The target is a NADAR domain-containing protein from Dikarya, and the sequence shown may be a single domain of it. The binding site spans helices and loops rich in lysine and arginine, with aromatic and aliphatic side chains among them.

Target sequence: MPSKRQRQPKTGESPDSPPNGPIYFWKPEQPHGFLGQWYESEFTVSQLNDAGEHVEIKYKNCEHYMMHRKGILFAPDDSTTQEILSAGKPVPSPRTLKSLGRQIPNFDEDIWKKERLKIVVEGNYLKFTQNEDLRAQLLATGDRELVEASPRDRIWGVGFGAKNAEAQRHRWGLNLLGKALMEVRDRIRNEERMGSEEPEDAESPRVKRRKS

Starting design, a 76-residue minibinder: DLDDMSDEEKEEKLLELVAKDEYSEDDYFIIGQIIKKLAKSGSIDLDYLLKLYLKVYPEHTKKMFYDYINEPDDDR

The predicted pose of the binder on its target:
């Protein structure tokens, strides 16, 4: 018969101690889906246009941001790049967005490999700093390893679904999204700590990004 | 667009992609979409599709393949 102490999650827990293992995420509708690129999470970017004026660009999720930044990187003036940003109202379907991303002219895989992680870090930083409930959820993951358990993506994920990923750890792909998310989590947590420890300056001594 | 391709055209594209020495982000996405569409159509032998799948994912099992082709369509 089950023992109360052996089956209760009482070890190190007065109901508020979460599990410490990795967090596996994949699709928006699955557990921890808020971590995914497709999770609906609007954010804006302020940028300068050719006239030196600040304009705000709205993104519907991190995948939308990544595809638009891919277009800017390789073909900023091409209609495909503008179409990625504004196609459909609201954002294009995932199929359409992926198709447009493949149509970007002048694509260079070596350049993309060098830039893609930074772009995804930037998009997720915007997502999690501009959406208070998502920021709280990200920080609530503590120091747990974040793992995209995408069974067939060995670049952004590990190439295994959540059921199989832990047993196959020695065969994992790159998990670039997990790494980007952990970098964003660390950055946000560090900024909160420094902000609460700076008695003098209430405005943003941090980085020039706060001036953008 | 995959929706505009016949099953024969999809198989030809799949074979072309699978034959590569390494796979890009787009390759993994397109390979996955073609395999699911061909499995759904019923026009191709599933053991044949499994062999192509395992060439791309040699660390996977037959069970993982069947779990995949039974998933809803997804764009990642």
């Amino acid at each position: 018969m089950p023992s109360k102490r052996q089956r209760q999650p009482k070890t190190g827990e007065s109901p508020d101690s979460p599990p410490n293992g990795p967090i596996y995420f994949w699709k928006p509708e699955q557990p921890h889906g808020f971590l995914g690129q497709w999770y609906e999470s609007e954010f804006t970017v302020s940028q300068l246009n050719d006239a030196g004026e600040h304009v705000e660009i709205k993104y519907k999720n991190c995948e939308h941001y990544m595809m638009h930044r891919k277009g800017i990187l390789f073909a900023p003036d091409d209609s495909t790049t503008q179409e990625i940003l504004s196609a459909g109202k609201p954002v294009p379907s995932p199929r359409t967005l992926k198709s447009l991303g493949r149509q970007i002219p002048n694509f260079d895989e070596d350049i993309w490999k060098k830039e893609r992680l930074k772009i995804v870090v930037e998009g997720n930083y915007l997502k999690f700093t501009q959406n208070e409930d998502l920021r709280a959820q990200l920080l609530a993951t503590g120091d747990r390893e974040l793992v995209e358990a995408s069974p067939r993506d060995r670049i952004w994920g590990v190439g295994f679904g959540a059921k199989n990923a832990e047993a196959q750890r020695h065969r994992w792909g790159l998990n670039l999204l997990g790494k980007a998310l952990m970098e964003v989590r660390d950055r946000i947590r560090n900024e909160e700590r420094m902000g609460s420890e700076e008695p003098e300056d209430a405005e943003s001594p941090r980085v020039k990004r706060r001036k953008s | 667009d995959l929706d505009d391709m016949s099953d024969e055209e999809k198989e030809e594209k799949l074979l072309e992609l699978v034959a590569k020495d390494e796979y890009s982000e787009d390759d993994y996405f397109i390979i996955g979409q073609i395999i699911k569409k061909l499995a759904k159509s019923g026009s191709i032998d599933l053991d044949y599709l499994l062999k192509l799948y395992l060439k791309v994912y040699p660390e996977h099992t037959k069970k993982m393949f069947y779990d995949y082709i039974n998933e809803p369509d997804d764009d990642r």

All structures and outcomes described here are computed, with designs judged at their predicted interface, and none is measured. Each variant is built from and compared with the working design, the best one up to that point.

## Variant 1: positions 47 and 57

Tyrosine in place of Asp47, with phenylalanine in place of Tyr57, gives a predicted loss. Binder Asp47, in helix 3, has no steady target contact, whereas the loop residue Tyr57 lies against target Arg152 and hydrogen-bonds to its backbone. Phenylalanine lacks the hydroxyl for such a bond, which may matter, but the variant has no reliable pose and the two changes cannot be separated.

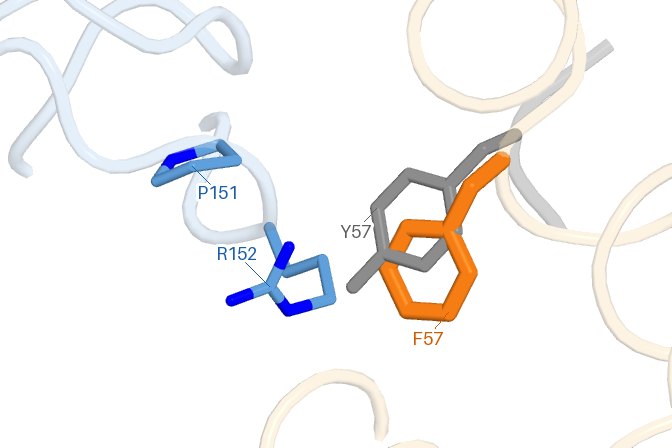
Phenylalanine in place of Tyr57, overlaid on the earlier pose near target Pro151 and Arg152, with the old side chain gray, the new one orange and target residues blue. Here and below, any dashes link polar atoms that lie close in one sampled model; the text goes by what most predictions agree on, which may be fewer bonds.

## Variant 2: positions 59 and 74

With arginine in place of Glu59 and glutamate in place of Asp74, the design comes out behind in the prediction. Both original loop residues form salt bridges, Glu59 with target Arg154 and Asp74 with target Lys27. Charge repulsion near Arg154 is one possible cause, although the new contacts are uncertain and the longer acid at position 74 may contribute.

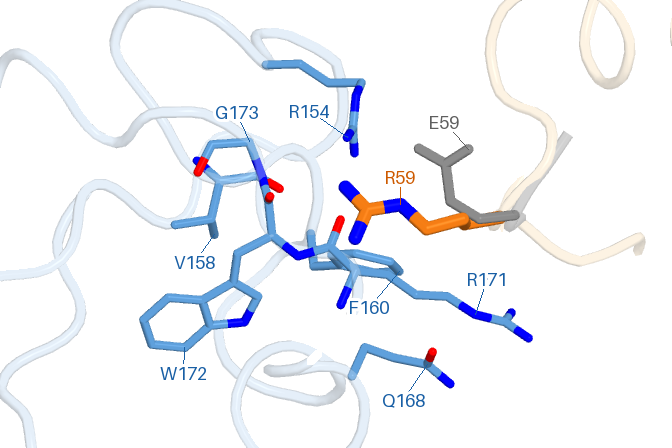
Arginine in place of Glu59, overlaid on the earlier pose near target Arg154, Phe160 and Arg171.

## Variant 3: position 29

Glutamine in place of Phe29 is predicted to diminish binding. The phenylalanine, in binder helix 2, rests on target Lys98, whose long hydrocarbon stem offers a surface for a ring. Polar glutamine probably covers it less well, though the variant cannot be placed with confidence.

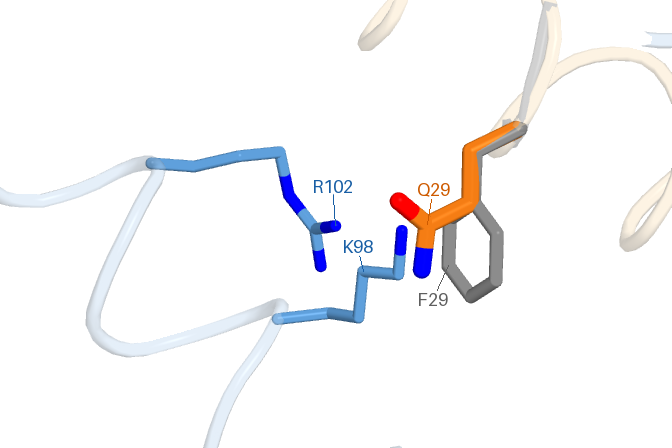
Glutamine in place of Phe29, overlaid on the earlier pose beside target Lys98 and Arg102.

## Variant 4: position 71

A design with glutamine in place of Glu71 is predicted to bind worse. This loop glutamate forms a salt bridge with target Arg152. No dependable pose emerges for the variant, but glutamine keeps nearly the same shape, which suggests that the negative charge is what counts.

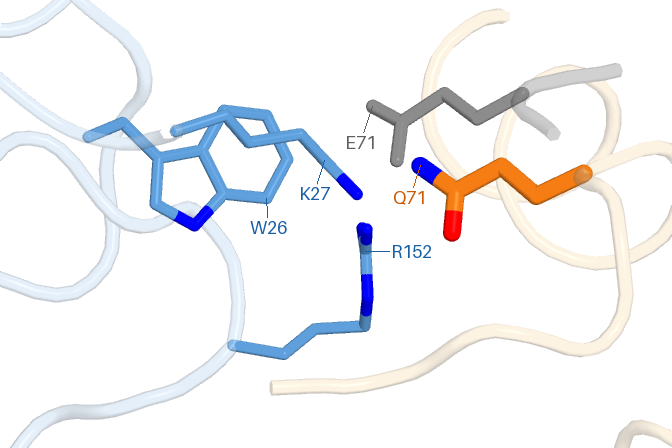
Glutamine in place of Glu71, with target Trp26, Lys27 and Arg152.

## Variant 5: position 60

Tyrosine in place of His60 brings a predicted loss. From its binder loop, the histidine hydrogen-bonds to the backbone of target Gly159 and sits against Phe160. The longer tyrosine may be unable to satisfy both contacts at once, although its own placement is unresolved.

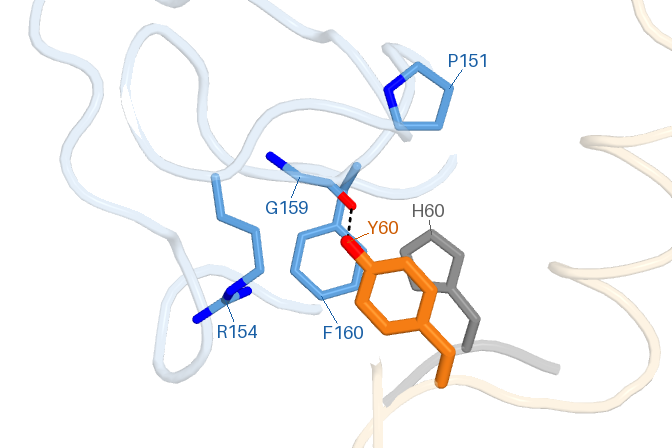
Tyrosine in place of His60, with target Pro151, Gly159 and Phe160.

## Variant 6: positions 25 and 72

Valine in place of Glu25, paired with aspartate in place of Pro72, comes out behind in the prediction. Glu25, in binder helix 2, hydrogen-bonds to target Trp112 and Trp156, pairs with Arg116 and packs against Ile155 and Trp156. Binder Pro72 has no consistent partner. Valine can make none of those polar bonds, a plausible cost, but the pose is uncertain and removing the proline could also alter its loop.

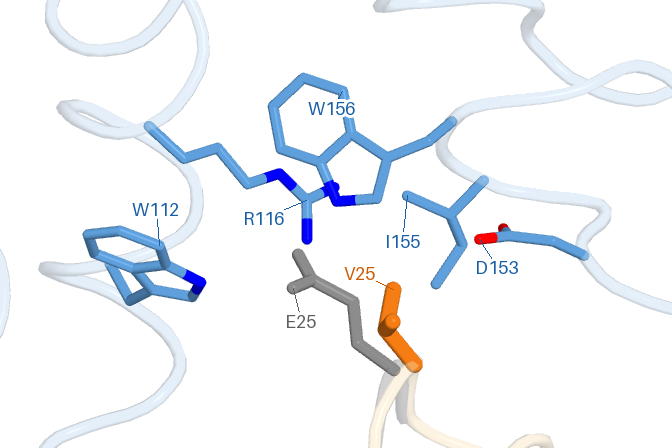
Valine in place of Glu25, overlaid on the earlier pose near target Trp112, Arg116 and Trp156.

## Variant 7: positions 29 and 76

Glutamine in place of Phe29, together with tyrosine in place of Arg76, is predicted to boost binding. Binder Gln29 only grazes target Lys98 and Arg102. At the binder's C terminus, the arginine's salt bridge with target Asp153 gives way to a tyrosine that nestles against target Pro28, Trp38 and Pro94 and hydrogen-bonds through its backbone to Lys98.

Because Gln29 alone is unfavorable in variant 3, the gain points to Tyr76. Proline and tryptophan rings offer nonpolar faces that would suit an aromatic partner. This variant becomes the working design, and both changes are carried forward.

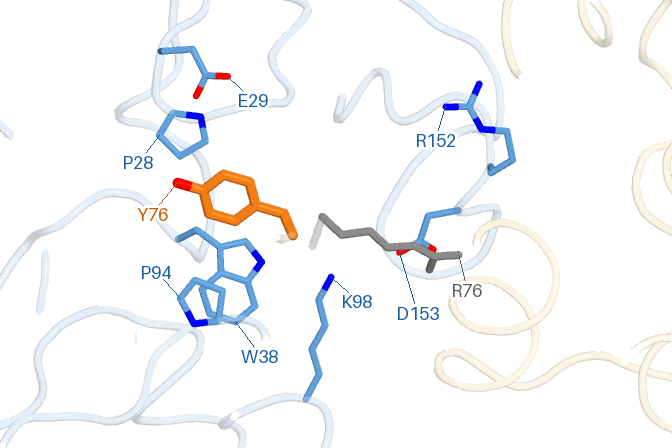
Tyrosine in place of Arg76, with target Pro28, Trp38, Pro94, Lys98 and Asp153.

## Variant 8: position 59

Glycine in place of Glu59 produces a large predicted gain. The glutamate packs against target Arg154, Phe160 and Arg171 and forms a salt bridge with Arg154, while glycine makes only glancing contact with Phe160, Gln168 and Arg171. These local contacts do not explain the result.

Elsewhere, binder Tyr28 gains a hydrogen bond to target Arg154 and binder Ser24 meets target Glu109, while binder Ile30 leaves target Arg102. Glycine's small size and backbone freedom may let the loop and its neighbors settle more favorably. The working design now includes Gly59.

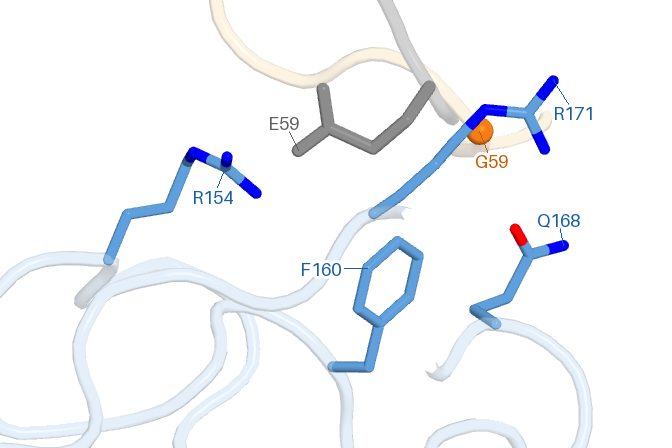
Glycine in place of Glu59, with target Arg154, Phe160, Gln168 and Arg171.

## Variant 9: position 75

Proline in place of Asp75 leaves predicted binding essentially unchanged. The aspartate, in the binder's tail, leans on target Pro94 and forms a salt bridge with Arg95, whereas proline hardly reaches either. That salt bridge may add little, or a stiffer tail may offset its loss. The working design keeps Asp75.

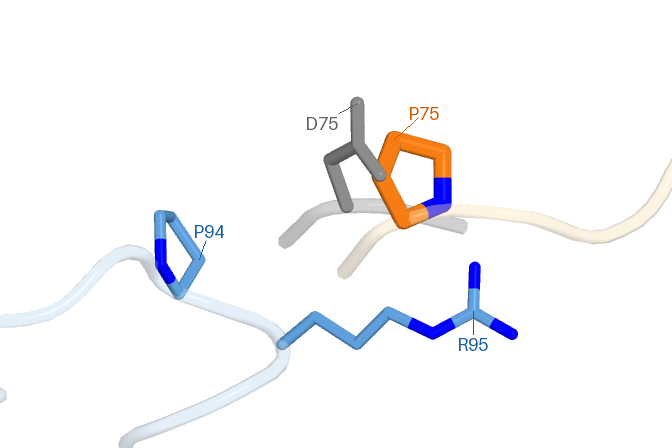
Proline in place of Asp75, beside target Pro94 and Arg95.

## Variant 10: position 25

With isoleucine in place of Glu25, the design is predicted to bind far worse. The hydrogen bonds to target Trp112 and Trp156 and the salt bridge with Arg116 disappear, and isoleucine merely brushes Asp153, Ile155 and Trp156. Binder Ser24 also loses target Glu109, although binder His60 picks up target Pro151. Despite its hydrophobic neighbors, position 25 appears to need a polar group, consistent with variant 6.

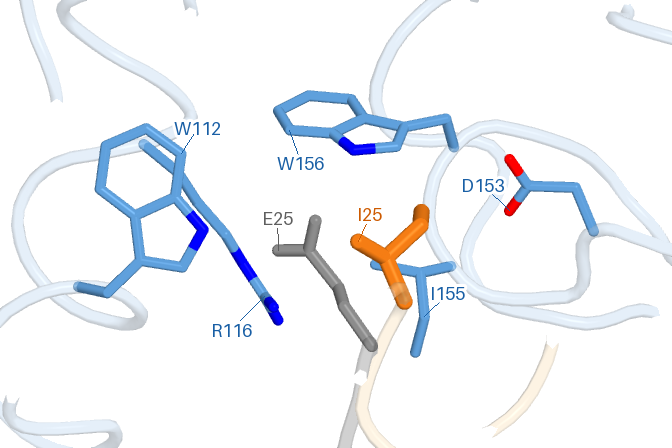
Isoleucine in place of Glu25, with target Trp112, Arg116, Asp153, Ile155 and Trp156.

## Variant 11: position 58

Glutamate in place of Pro58 causes a large predicted loss. The proline has only faint contact with target Phe160 and Arg171, and glutamate adds just a light touch on Arg154. The pose shifts, however: binder Tyr57 loses its bond to the target Arg152 backbone and its packing against Arg154, and binder Ser24 parts from target Glu109. Proline probably serves by holding the loop in shape.

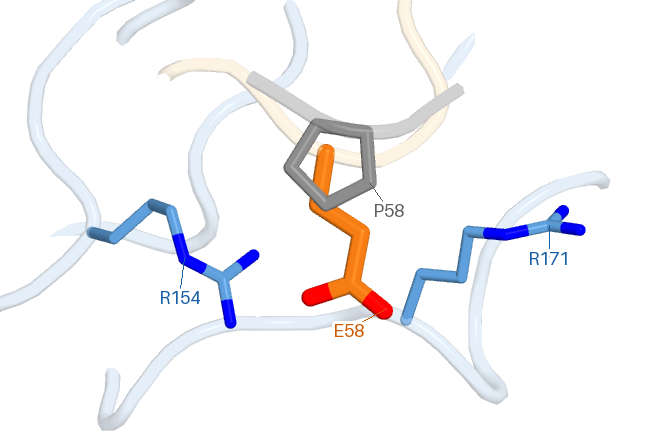
Glutamate in place of Pro58, near target Arg154 and Arg171.

## Variant 12: position 68

Isoleucine in place of Tyr68 comes out far behind in the prediction. The tyrosine, in binder helix 4, lies against target Arg152, and without it the model finds no convincing pose. A flat aromatic ring is a good partner for arginine, and the shorter, branched isoleucine likely cannot supply that surface.

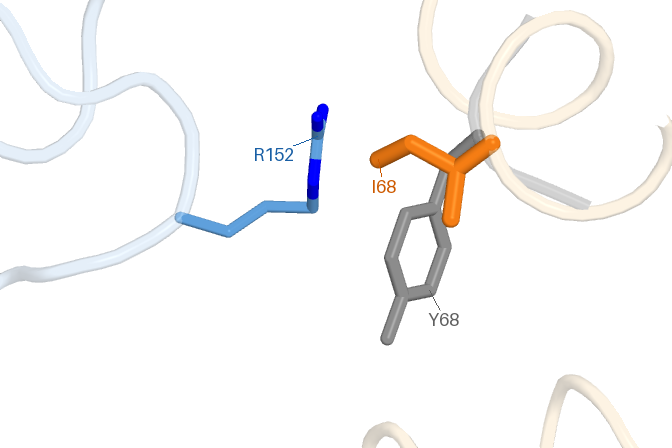
Isoleucine in place of Tyr68, overlaid on the earlier pose beside target Arg152.

## Variant 13: positions 24 and 25

Asparagine in place of Ser24, combined with serine in place of Glu25, comes out ahead in the prediction. Binder Asn24, just before helix 2, keeps the contact with target Glu109 and adds a hydrogen bond to it. Ser25 gives up the glutamate's bonds to target Trp112, Arg116 and Trp156, but hydrogen-bonds to Asp153 and stays against Ile155.

Farther away, binder Asp3 and Asp26 gain salt bridges with target Arg95 and Lys70, respectively, and binder Ile30 returns to target Arg102. Binder Tyr57 loses its bond to the target Arg152 backbone and its contact with Arg154. Serine may be tolerated because, unlike isoleucine, it finds another polar partner, but neither change can be credited alone. Both enter the working design.

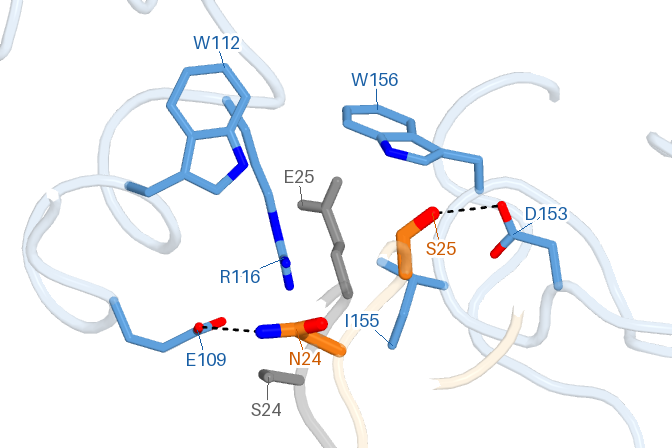
Asparagine in place of Ser24 and serine in place of Glu25, with target Glu109, Arg116, Asp153 and Ile155.

## Variant 14: positions 53 and 57

Leucine in place of Tyr53 and isoleucine in place of Tyr57 are together predicted to diminish binding sharply. Both tyrosines meet target Arg152, Tyr53 marginally from helix 3 and Tyr57 more fully. The variant has no trustworthy pose. Loss of aromatic surface around that arginine is a reasonable explanation, though each change's share is unknown.

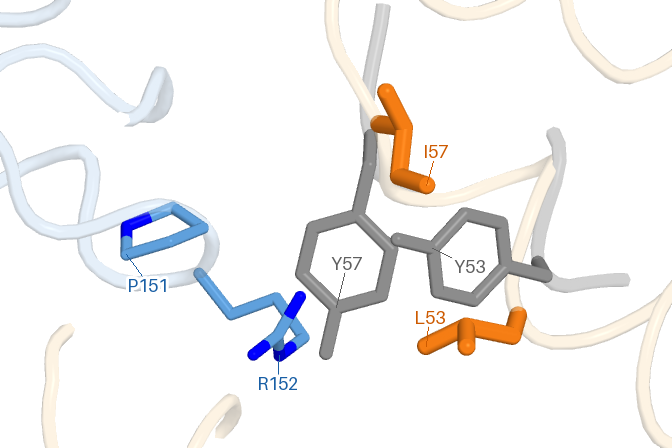
Leucine in place of Tyr53 and isoleucine in place of Tyr57, overlaid on the earlier pose near target Pro151 and Arg152.

## Variant 15: positions 58 and 74

Glutamate in place of Pro58, now with lysine in place of Asp74, gives a large predicted loss. In the working design, Pro58 rests on target Arg154 and Asp74 pairs with target Lys27. The new arrangement is unresolved. Glu58 is costly alone in variant 11 and may be so here, while a lysine facing target Lys27 could add repulsion.

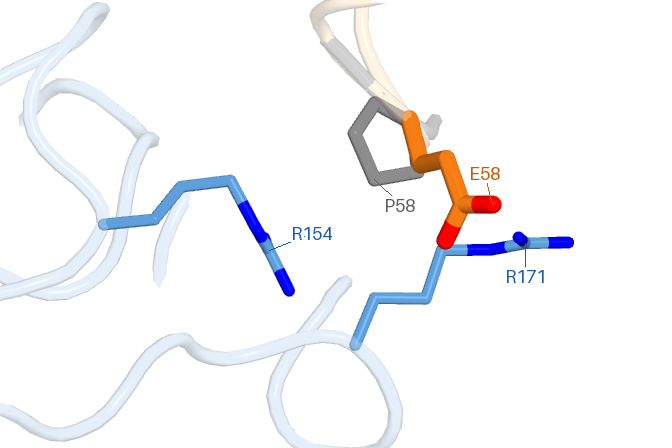
Glutamate in place of Pro58, overlaid on the earlier pose near target Arg154 and Arg171.

## Variant 16: positions 59 and 60

A design with methionine in place of Gly59 and leucine in place of His60 is predicted to bind much worse. Gly59 scarcely meets the target, but His60 hydrogen-bonds to the backbones of target Pro151 and Gly159 and packs against Pro151 and Phe160. Leucine's side chain cannot form such bonds, and methionine may crowd the loop. With no reliable pose, either or both could be responsible.

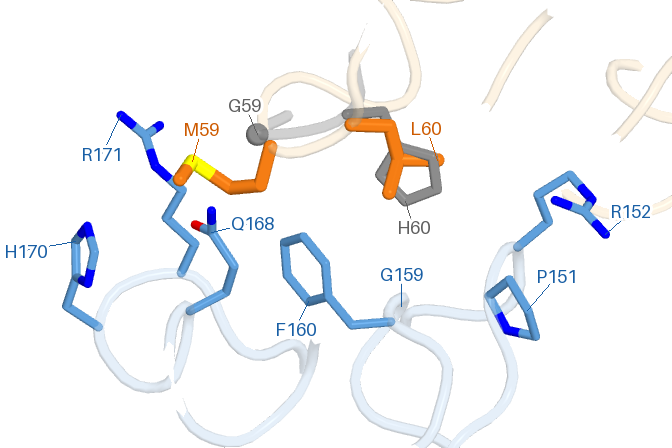
Methionine in place of Gly59 and leucine in place of His60, overlaid on the earlier pose near target Pro151, Gly159, Phe160 and Arg171.

## Variant 17: positions 29 and 76

Tryptophan in place of Gln29, with valine in place of Tyr76, falls far behind in the prediction. Tryptophan keeps the glutamine's contact with target Lys98 and extends to Arg102. Valine, however, loses the packing against target Pro28, Trp38 and Pro94, and only skims Lys98 without the hydrogen bond. The backbone bond between binder Asp75 and target Arg95 also goes. The contacts suggest a loosened tail, although neither change is tested alone.

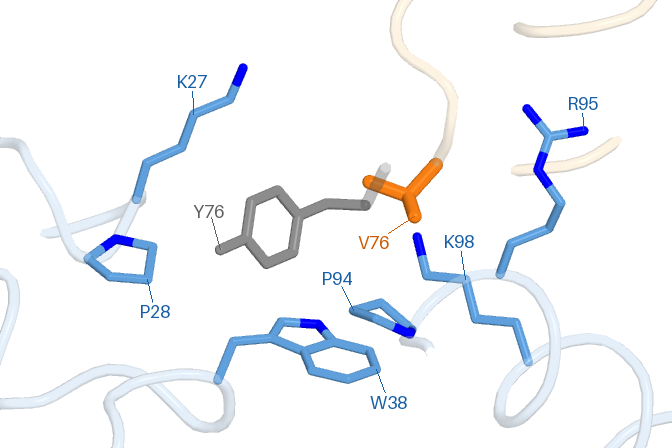
Valine in place of Tyr76, with target Pro28, Trp38, Pro94, Arg95 and Lys98.

## Variant 18: positions 3 and 22

Arginine in place of Asp3 and lysine in place of Glu22 yield a predicted loss. The two loop acids form salt bridges with target Arg95 and Lys113, respectively. Binder Arg3 still touches Arg95 but brings like charges together, and binder Lys22 finds no stable partner. Binder Asp26 also loses its salt bridge with target Lys70. The paired reversals probably spoil the charge match with this basic surface, and neither is kept.

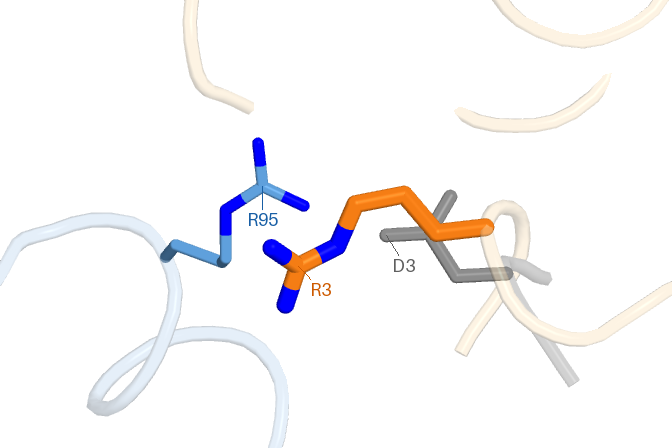
Arginine in place of Asp3, beside target Arg95.

## The final design

Variant 13 is the best overall and comes out far ahead of the start in the prediction, with a confidently modelled interface. It differs from the start by Asn24, Ser25, Gln29, Gly59 and Tyr76.

Final sequence: DLDDMSDEEKEEKLLELVAKDEYNSDDYQIIGQIIKKLAKSGSIDLDYLLKLYLKVYPGHTKKMFYDYINEPDDDY

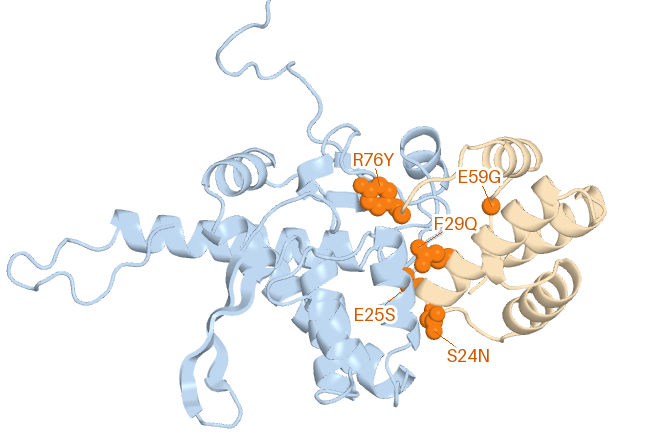
The whole final complex, with the target pale blue, the binder pale orange and side chains that differ from the start as orange spheres.

## What the target wants from a binder

The predictions favor aromatic side chains at two places: binder Tyr76 against target Pro28, Trp38 and Pro94, and binder Tyr68, probably with Tyr57, against target Arg152. That arginine also favors an acid at binder position 71. Near target Arg154 and Phe160, the preferred binder loop has proline at 58, glycine at 59 and a histidine at 60 that bonds to the target backbone.

Around the start of binder helix 2, the predictions favor hydrogen-bonding residues, with Asn24 and Ser25 the best pair tried. Gln29 is carried along with Tyr76, but phenylalanine does better in the only direct comparison. Acids at binder positions 3, 22, 26 and 74 complement the target's lysines and arginines, although none is tested singly.

The predictions argue against aliphatic replacements for the interface tyrosines, branched hydrophobic residues at position 25, glutamate in place of Pro58, tyrosine in place of His60, and new positive charges facing the target's basic residues.